Fitting a nanobody to a bacterial hemerythrin domain

How can a binder cover the oily parts of a protein surface without smothering the charged groups beside them? The site considered here, on a bacterial hemerythrin domain-containing protein, poses that problem across stretches of helix and a short loop, where leucine and isoleucine lie among acidic and basic side chains. The structures and outcomes that follow come from a structural model: they are plausible predictions, untested by experiment.

The target sequence is MKRHPALVPLSREHHNGLVIAQRLILGRSTNPRSPWPSAAQGQAKRLLLFFQKELQPHFNFEEIELFPRLLEWSTAGAVPWQPLLETLRDDHRVMRRMIDELSIGRDEGMSIQLRSFGEQLRAHIHVEERELFERMQKECSDEQLAEVMQLVSVYADTTGSSCSLEDD

The starting nanobody is QVQLQESGGGLVQAGGSLRLSCAASGRTSSINVMAWFRQTPGKEREFVAAISRSGRSTLYADSVKGRLTISRGNAKNTVSLQMNVLKPDDTAVYYCAAAEFFGVDDYDYWGQGTQVTVSS

Predicted complex (target, then binder):
């Protein structure tokens, strides 16, 4: 399924997220060129860094720029955006809380917290790719997608080149 | 670099209360956890309490649970330690600490300490 050019930069960030999620779920990397720490504390450090540098800016862009425009563009008689977007905002809130709890450094249960975050992140990205982005491609006008492309371009410039993870 | 400055220490009678404050300055955007430790002469520094960046997650040493409370000051890179029903055994130098990623066993920055003395 071909991703619209306006959404490609966000889907690339989703790919990085899926790589991290898989490593958290498995507790290891399957790519020998991109090793993953074996100890839970090392893995937690890598997740916290990834969250701060990549996930949090991604969530903020969606909540501040993207979601409000989708709500504004809703028309009478169309399927409302609000239930899907509220679910996605709730996912972001849950993941922020999980990061917050992880940062306190309770050694007991850290491996479980890491796996749970990986599963939550993977499920969240799947909903964004399969439901949010698919629906945007079907329902947004060319003019609306051009506006999204402009917003994403500005966002990508301010976050710089963030594709640092090797594929698994 | 991050700088931590404690305040609010002093002399108090047993049963009394004190509120300690710690302000972080410098490149504080990377700080995820702030904490309090204390040390009596001749003993190792002991953990007291920690709080996450959001202020929603806290952790307390068993010895202080219920009497001491850590809180954030509106995400202004300030934390407080409210100390109630103080005992002579609470006499110590109290240190503020901060960590970029972990709270337990890996604090990156430390303050100079503030003395708390509880008289009987």
């Amino acid at each position: 399924m071909k991703r619209h050019p306006a959404l490609v930069p966000l889907s690339r960030e989703h790919h990085n997220g899926l790589v991290i999620a898989q490593r958290l779920i498995l507790g290891r990397s399957t790519n020998p060129r991109s090793p993953w720490p074996s100890a839970a504390q090392g893995q937690a450090k890598r997740l916290l860094l990834f969250f701060q540098k990549e996930l949090q800016p991604h969530f903020n862009f969606e909540e501040i720029e993207l979601f409000p425009r989708l709500l504004e563009w809703s028309t009478a008689g169309a399927v409302p955006w609000q239930p899907l977007l509220e679910t996605l905002r709730d996912d972001h809130r849950v993941m922020r809380r999980m990061i917050d709890e992880l940062s306190i450094g309770r050694d007991e249960g850290m491996s479980i917290q890491l796996r749970s975050f990986g599963e939550q992140l993977r499920a969240h990205i799947h909903v964004e790719e399969r439901e949010l982005f698919e629906r945007m491609q079907k329902e947004c006008s060319d003019e609306q997608l051009a506006e999204v492309m402009q917003l994403v371009s500005v966002y990508a410039d301010t976050t710089g080149s963030s594709c640092s993870l090797e594929d698994d | 670099q991050v700088q931590l400055q404690e305040s609010g220490g002093g002399l108090v009678q047993a049963g009394g209360s004190l509120r300690l404050s710690c302000a972080a300055s410098g490149r504080t955007s990377s700080i995820n956890v702030m904490a309090w430790f204390r040390q009596t002469p001749g003993k190792e520094r002991e953990f007291v309490a920690a709080i996450s960046r959001s202020g929603r997650s806290t952790l307390y040493a068993d010895s202080v649970k219920g009497r001491l409370t850590i809180s954030r000051g509106n995400a202004k890179n300030t934390v407080s330690l409210q100390m109630n029903v103080l005992k002579p055994d609470d006499t110590a130098v109290y240190y503020c600490a901060a960590a970029e990623f972990f709270g337990v066993d890996d604090y990156d920055y430390w303050g100079q300490g503030t003395q708390v003395t509880v008289s009987s």

Residues are numbered sequentially along each chain, without an antibody numbering scheme. Each round alters the incumbent, the best design so far, and is judged against it.

What happens with G103N and V104E in the binder's CDR3 loop? G103 makes a backbone-to-backbone hydrogen bond with target S103, and V104 rests against target G105. The variant comes out behind in the prediction, and the model cannot place it reliably. Losing glycine's flexibility or valine's nonpolar contact might unsettle the loop as it stands, but the two effects cannot be separated.

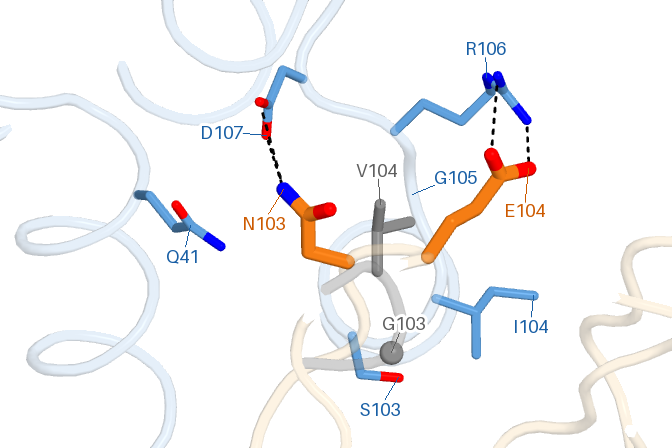
V104E and G103N near target S103, G105 and R106, with old side chains in gray, new ones in orange and target residues in blue. Only one of the repeated predictions is pictured each time, with dashes for its possible hydrogen bonds; a bond that most other predictions lack is treated as absent in the text.

How do S57T in CDR2 and F101I in CDR3 fare? Binder S57 hydrogen-bonds to target D100 and lies against D100 and I104, while binder F101 covers the target's L48 and L49. Predicted affinity falls sharply, and no dependable binding geometry emerges. Both new side chains branch close to the backbone, which might hinder the fit here, and isoleucine also has less reach than phenylalanine. Either substitution could be responsible.

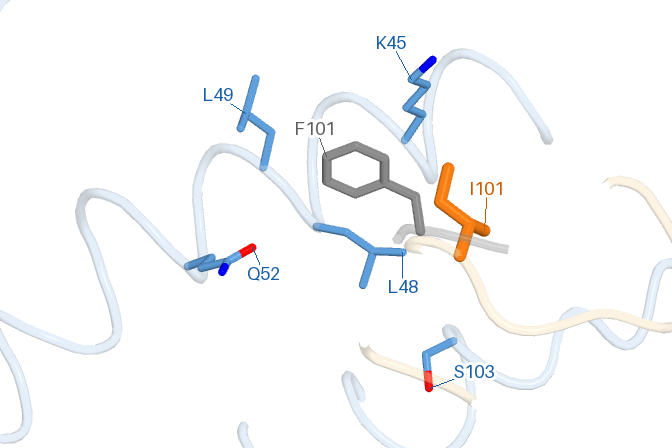
F101I overlaid on the earlier pose, beside target K45, L48 and L49.

What about S52L with L59Q, both in CDR2? Binder S52 hydrogen-bonds to target D100, and binder L59 leans on target I104. This is a far poorer predicted binder, with an uncertain placement. Leucine has no hydroxyl to offer a carboxylate, and glutamine is a polar partner for an isoleucine, so each substitution plausibly spoils a chemical match.

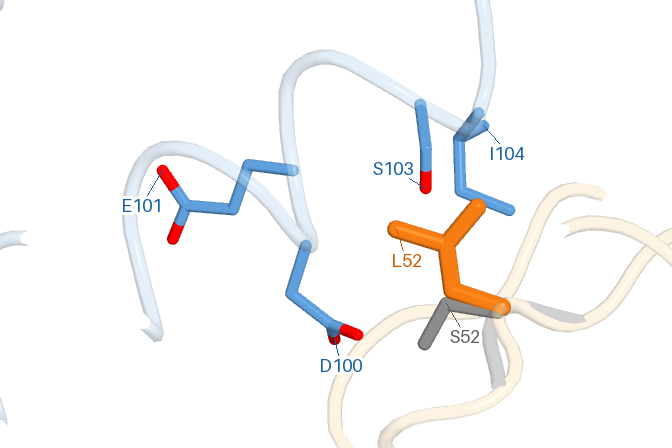
S52L overlaid on the earlier pose, beside target D100 and I104.

What follows from S54G and R56K in the same loop? Binder S54 also hydrogen-bonds to target D100, while binder R56 sits close to the like charge of target R97. The pair is greatly inferior by the score, and the model settles on no clear arrangement. Lysine keeps the positive charge, whereas glycine deletes a hydroxyl and loosens the backbone, making S54G the likelier suspect.

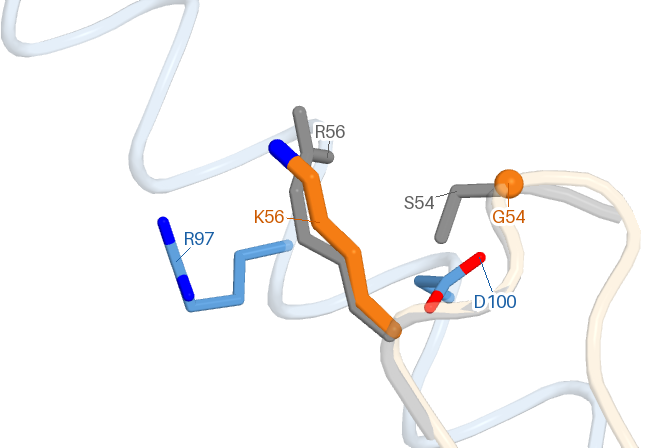
R56K and S54G overlaid on the earlier pose, near target R97 and D100.

How does the design respond to V33E in CDR1 together with S57T? Binder V33 nestles against target S103 and I104, and binder S57 touches I104 while bonding to D100. The variant lands far behind in the prediction, without a trustworthy pose. Glutamate would bring a charge against a nonpolar side chain, which is probably costly, although S57T has now appeared in two large losses and may contribute.

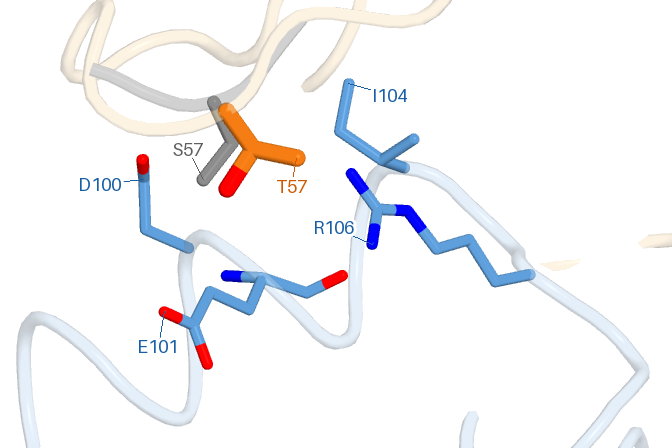
S57T overlaid on the earlier pose, near target D100 and I104.

What do S29T in CDR1 and R53Y in CDR2 do? Binder S29 has no consistent contact with the target, and binder R53 only grazes target D100. Predicted affinity falls, and the docking becomes uncertain. Removing a positive charge near that aspartate could matter, but such faint contacts do not explain the result.

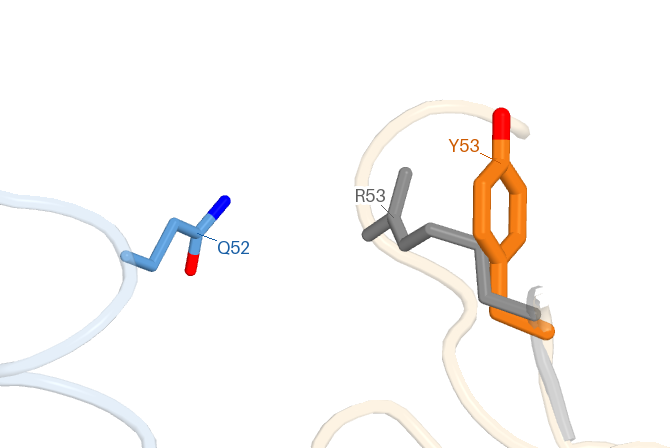
R53Y shown with target Q52.

Where does the design stand with S30Y in CDR1 and S54G? Binder S30 brushes target Q52, and binder S54 bonds to target D100. The variant is inferior by the score and cannot be positioned with confidence. S54G has now lost ground with two different partners, which strengthens the inference that its hydroxyl matters, though the bulky tyrosine is not cleared.

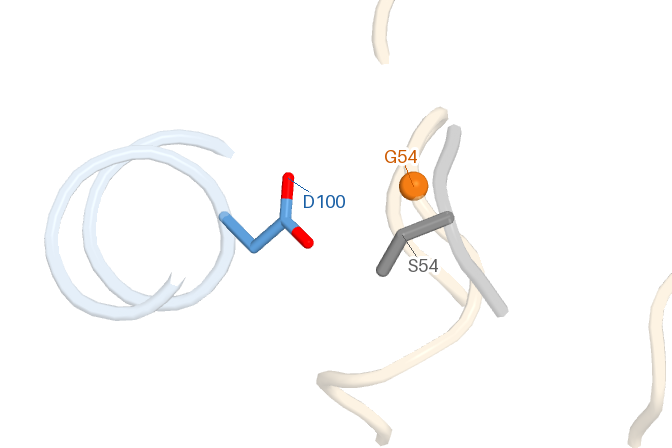
S54G beside target D100.

What is the effect of E100L, F101I and G103N, all in CDR3? Binder E100 has no steady partner, F101 covers target L48 and L49, and G103 shares a backbone hydrogen bond with target S103. The variant comes out ahead in the prediction and becomes the incumbent, carrying all three substitutions forward.

The pose shifts. Binder L100 now lies on target K45 and L49, and binder I101 fits among target A44, K45, L48 and S103. Binder N103 only skims target Q41, while binder F102 takes over the backbone bond to target S103 and gains contact with I104. F102 also leaves target A44 and K45, and binder V104 leaves target G105. Leucine suits both L49 and the hydrocarbon stem of a lysine, so it may let the loop spread its packing differently. F101I and G103N each belonged to a losing pair earlier, which suggests that their neighbors matter, but no single substitution can claim this gain.

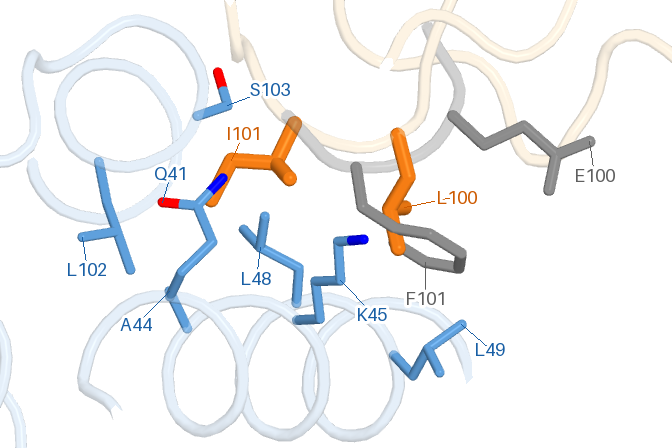
F101I and E100L beside target A44, K45, L48 and L49.

How does the new incumbent take S30Q and I101T? Binder S30 is at the fringe of target Q52, whereas binder I101 packs among target A44, K45, L48 and S103. Predicted affinity drops steeply, leaving no well-defined pose. Threonine retains the branching but is smaller and more polar, so it probably serves this largely hydrocarbon patch badly. A contribution from S30Q remains possible.

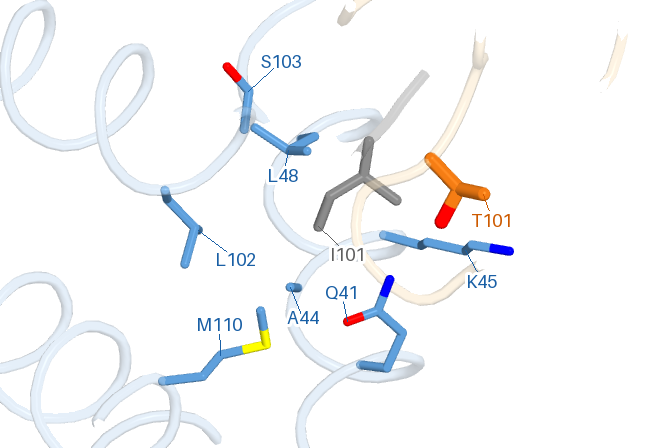
I101T overlaid on the earlier pose, among target A44, K45 and L48.

What comes of S54H and L59W in CDR2? Binder S54 now bonds to target D100 through both backbone and side chain, and binder L59 rests on target R106. The result is a much poorer predicted binder whose position is unresolved. Histidine can donate a hydrogen bond, but hardly from the same spot as serine, and tryptophan needs much more room than leucine. Either ring may crowd the interface.

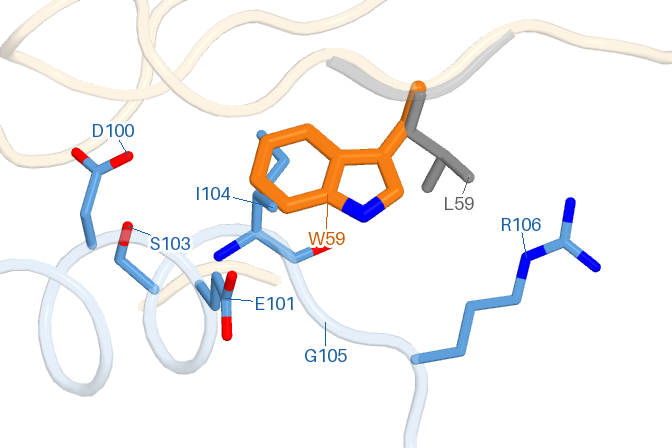
L59W overlaid on the earlier pose, near target I104 and R106.

And S30L in CDR1 with S52Y in CDR2? Binder S30 makes only glancing contact with target Q52, and binder S52 hydrogen-bonds to target D100. The variant falls far behind in the prediction, with no convincing placement. Tyrosine has a hydroxyl, but holds it much farther from the backbone. Taken with S52L, this suggests that the position needs a short donor, though neither was tested alone.

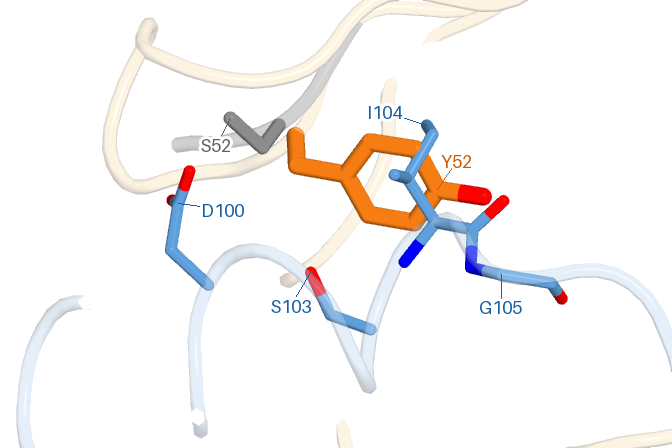
S52Y overlaid on the earlier pose, near target D100, S103 and I104.

What happens with I31T in CDR1 and V104E in CDR3? Neither I31 nor V104 of the binder has a lasting target contact in the incumbent. Predicted affinity rises, and both substitutions are kept. Binder E104 forms a salt bridge with target R106, T31 remains without a partner, and binder A50 loses its packing on target I104. The charge pair is the likeliest reason for the gain, although I31T may help indirectly. V104E was part of the loss in the first round, when valine still touched the target; the rearranged CDR3 may now leave that position free to reach the arginine.

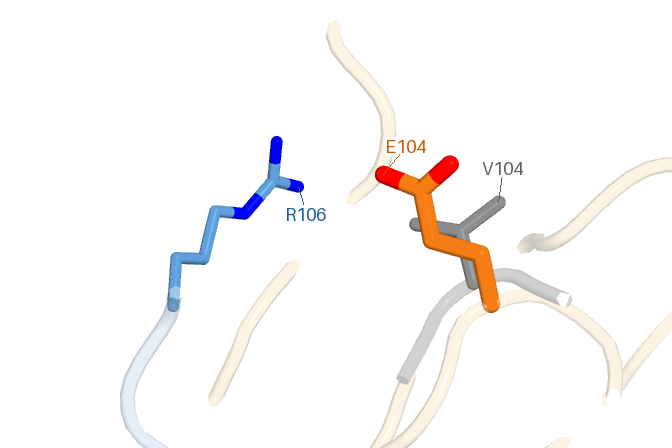
V104E beside target R106.

How do A50L and S57D in CDR2 compare with the incumbent? Binder A50 scarcely reaches target I104, while binder S57 packs against it and hydrogen-bonds to target D100. The variant is far inferior by the score. It adopts a different pose, in which L50 has no steady contact and binder D57 lies against target I112 and R115, forming a salt bridge with the latter. Aspartate would be repelled by D100 in the former pose, and leucine may not fit where alanine did. A new salt bridge evidently need not repay the loss of an established arrangement.

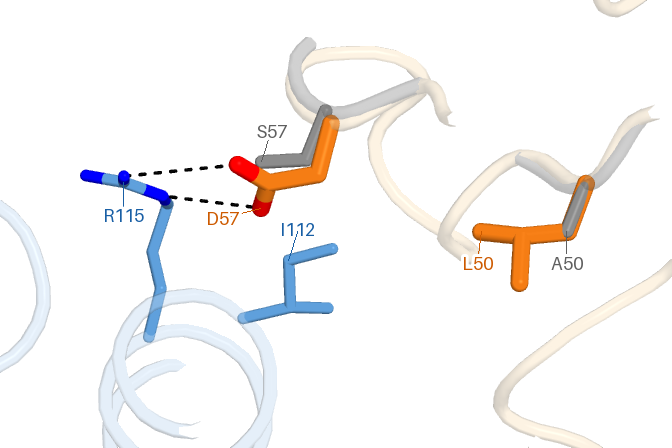
S57D and A50L near target I112 and R115, with the earlier binder overlaid on the variant's pose.

What results from R56K in CDR2 and Y107F in CDR3? Binder R56 lightly touches target R97 and D100, and binder Y107 has no regular target contact. This is a better predicted binder, and it replaces the incumbent. K56 brushes only D100, and F107 still has no partner. Binder A50 regains its packing on target I104, while binder V33 and S57 lose theirs, and binder S29 loses a backbone hydrogen bond to target Q52. Less repulsion from R97 might help, but these mixed changes offer no clear explanation. The result does fit the suspicion that S54G caused the fourth round's loss.

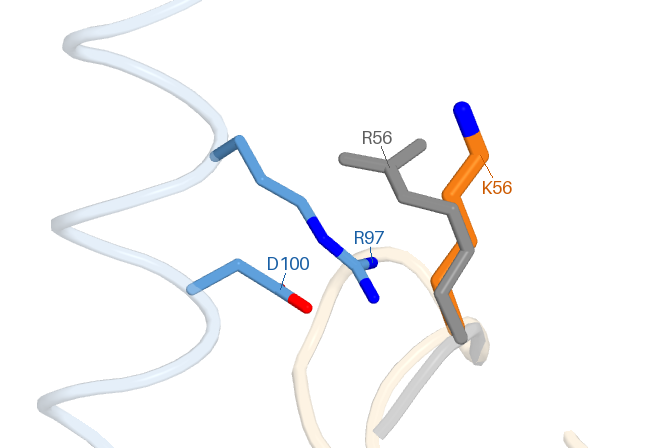
R56K near target R97 and D100.

What do S54N, G55E and S57T do together in CDR2? Binder S54 and S57 both hydrogen-bond to target D100, and G55 has no stable contact. Predicted affinity falls a long way, and the model finds no secure pose. Asparagine and threonine can still donate hydrogen bonds, but their extra bulk may disturb the geometry, while glutamate stiffens the loop and adds negative charge near the aspartate. The blame cannot be divided among them.

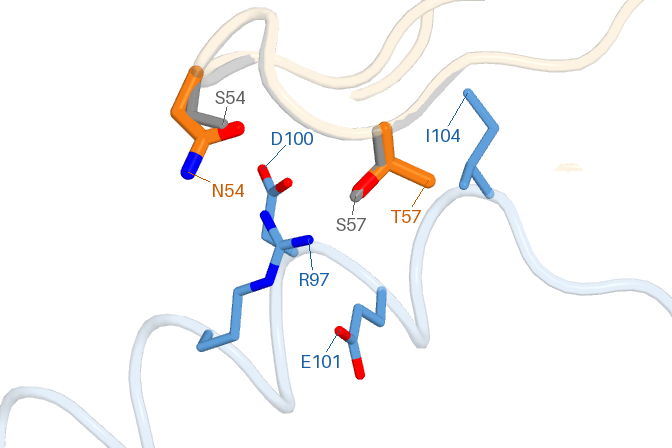
S57T and S54N overlaid on the earlier pose, near target D100 and I104.

The best design overall is therefore the one from round fourteen, carrying I31T, R56K, E100L, F101I, G103N, V104E and Y107F. It comes out far ahead of the start in the prediction, and its interface is modelled with confidence.

Its sequence is QVQLQESGGGLVQAGGSLRLSCAASGRTSSTNVMAWFRQTPGKEREFVAAISRSGKSTLYADSVKGRLTISRGNAKNTVSLQMNVLKPDDTAVYYCAAALIFNEDDFDYWGQGTQVTVSS

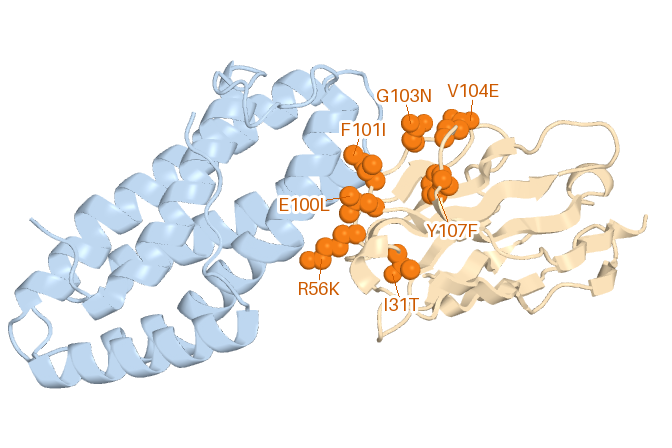
The whole final complex, with the target in pale blue, the binder in pale orange and side chains that differ from the start as orange spheres.

What, then, does this target want from a binder? Around target D100, the predictions favor small hydrogen-bond donors, namely serines at binder positions 52, 54 and 57. Every variant that replaced one of them lost ground, though always alongside other substitutions. On the helical patch formed by target A44, K45, L48 and L49, they favor aliphatic side chains, L100 and I101. Binder F102 packs against target I104 and uses its backbone to bond with target Q41 and S103, while compact nonpolar residues, binder V33 and A50, rest on target S103 and I104 respectively. Target R106 accommodates binder L59 against it and, with CDR3 rearranged, appears to reward glutamate at binder position 104. The predictions argue against bulk or negative charge near target D100, against removing the hydroxyls that bond to it, and against polar replacements at binder positions 33 and 101.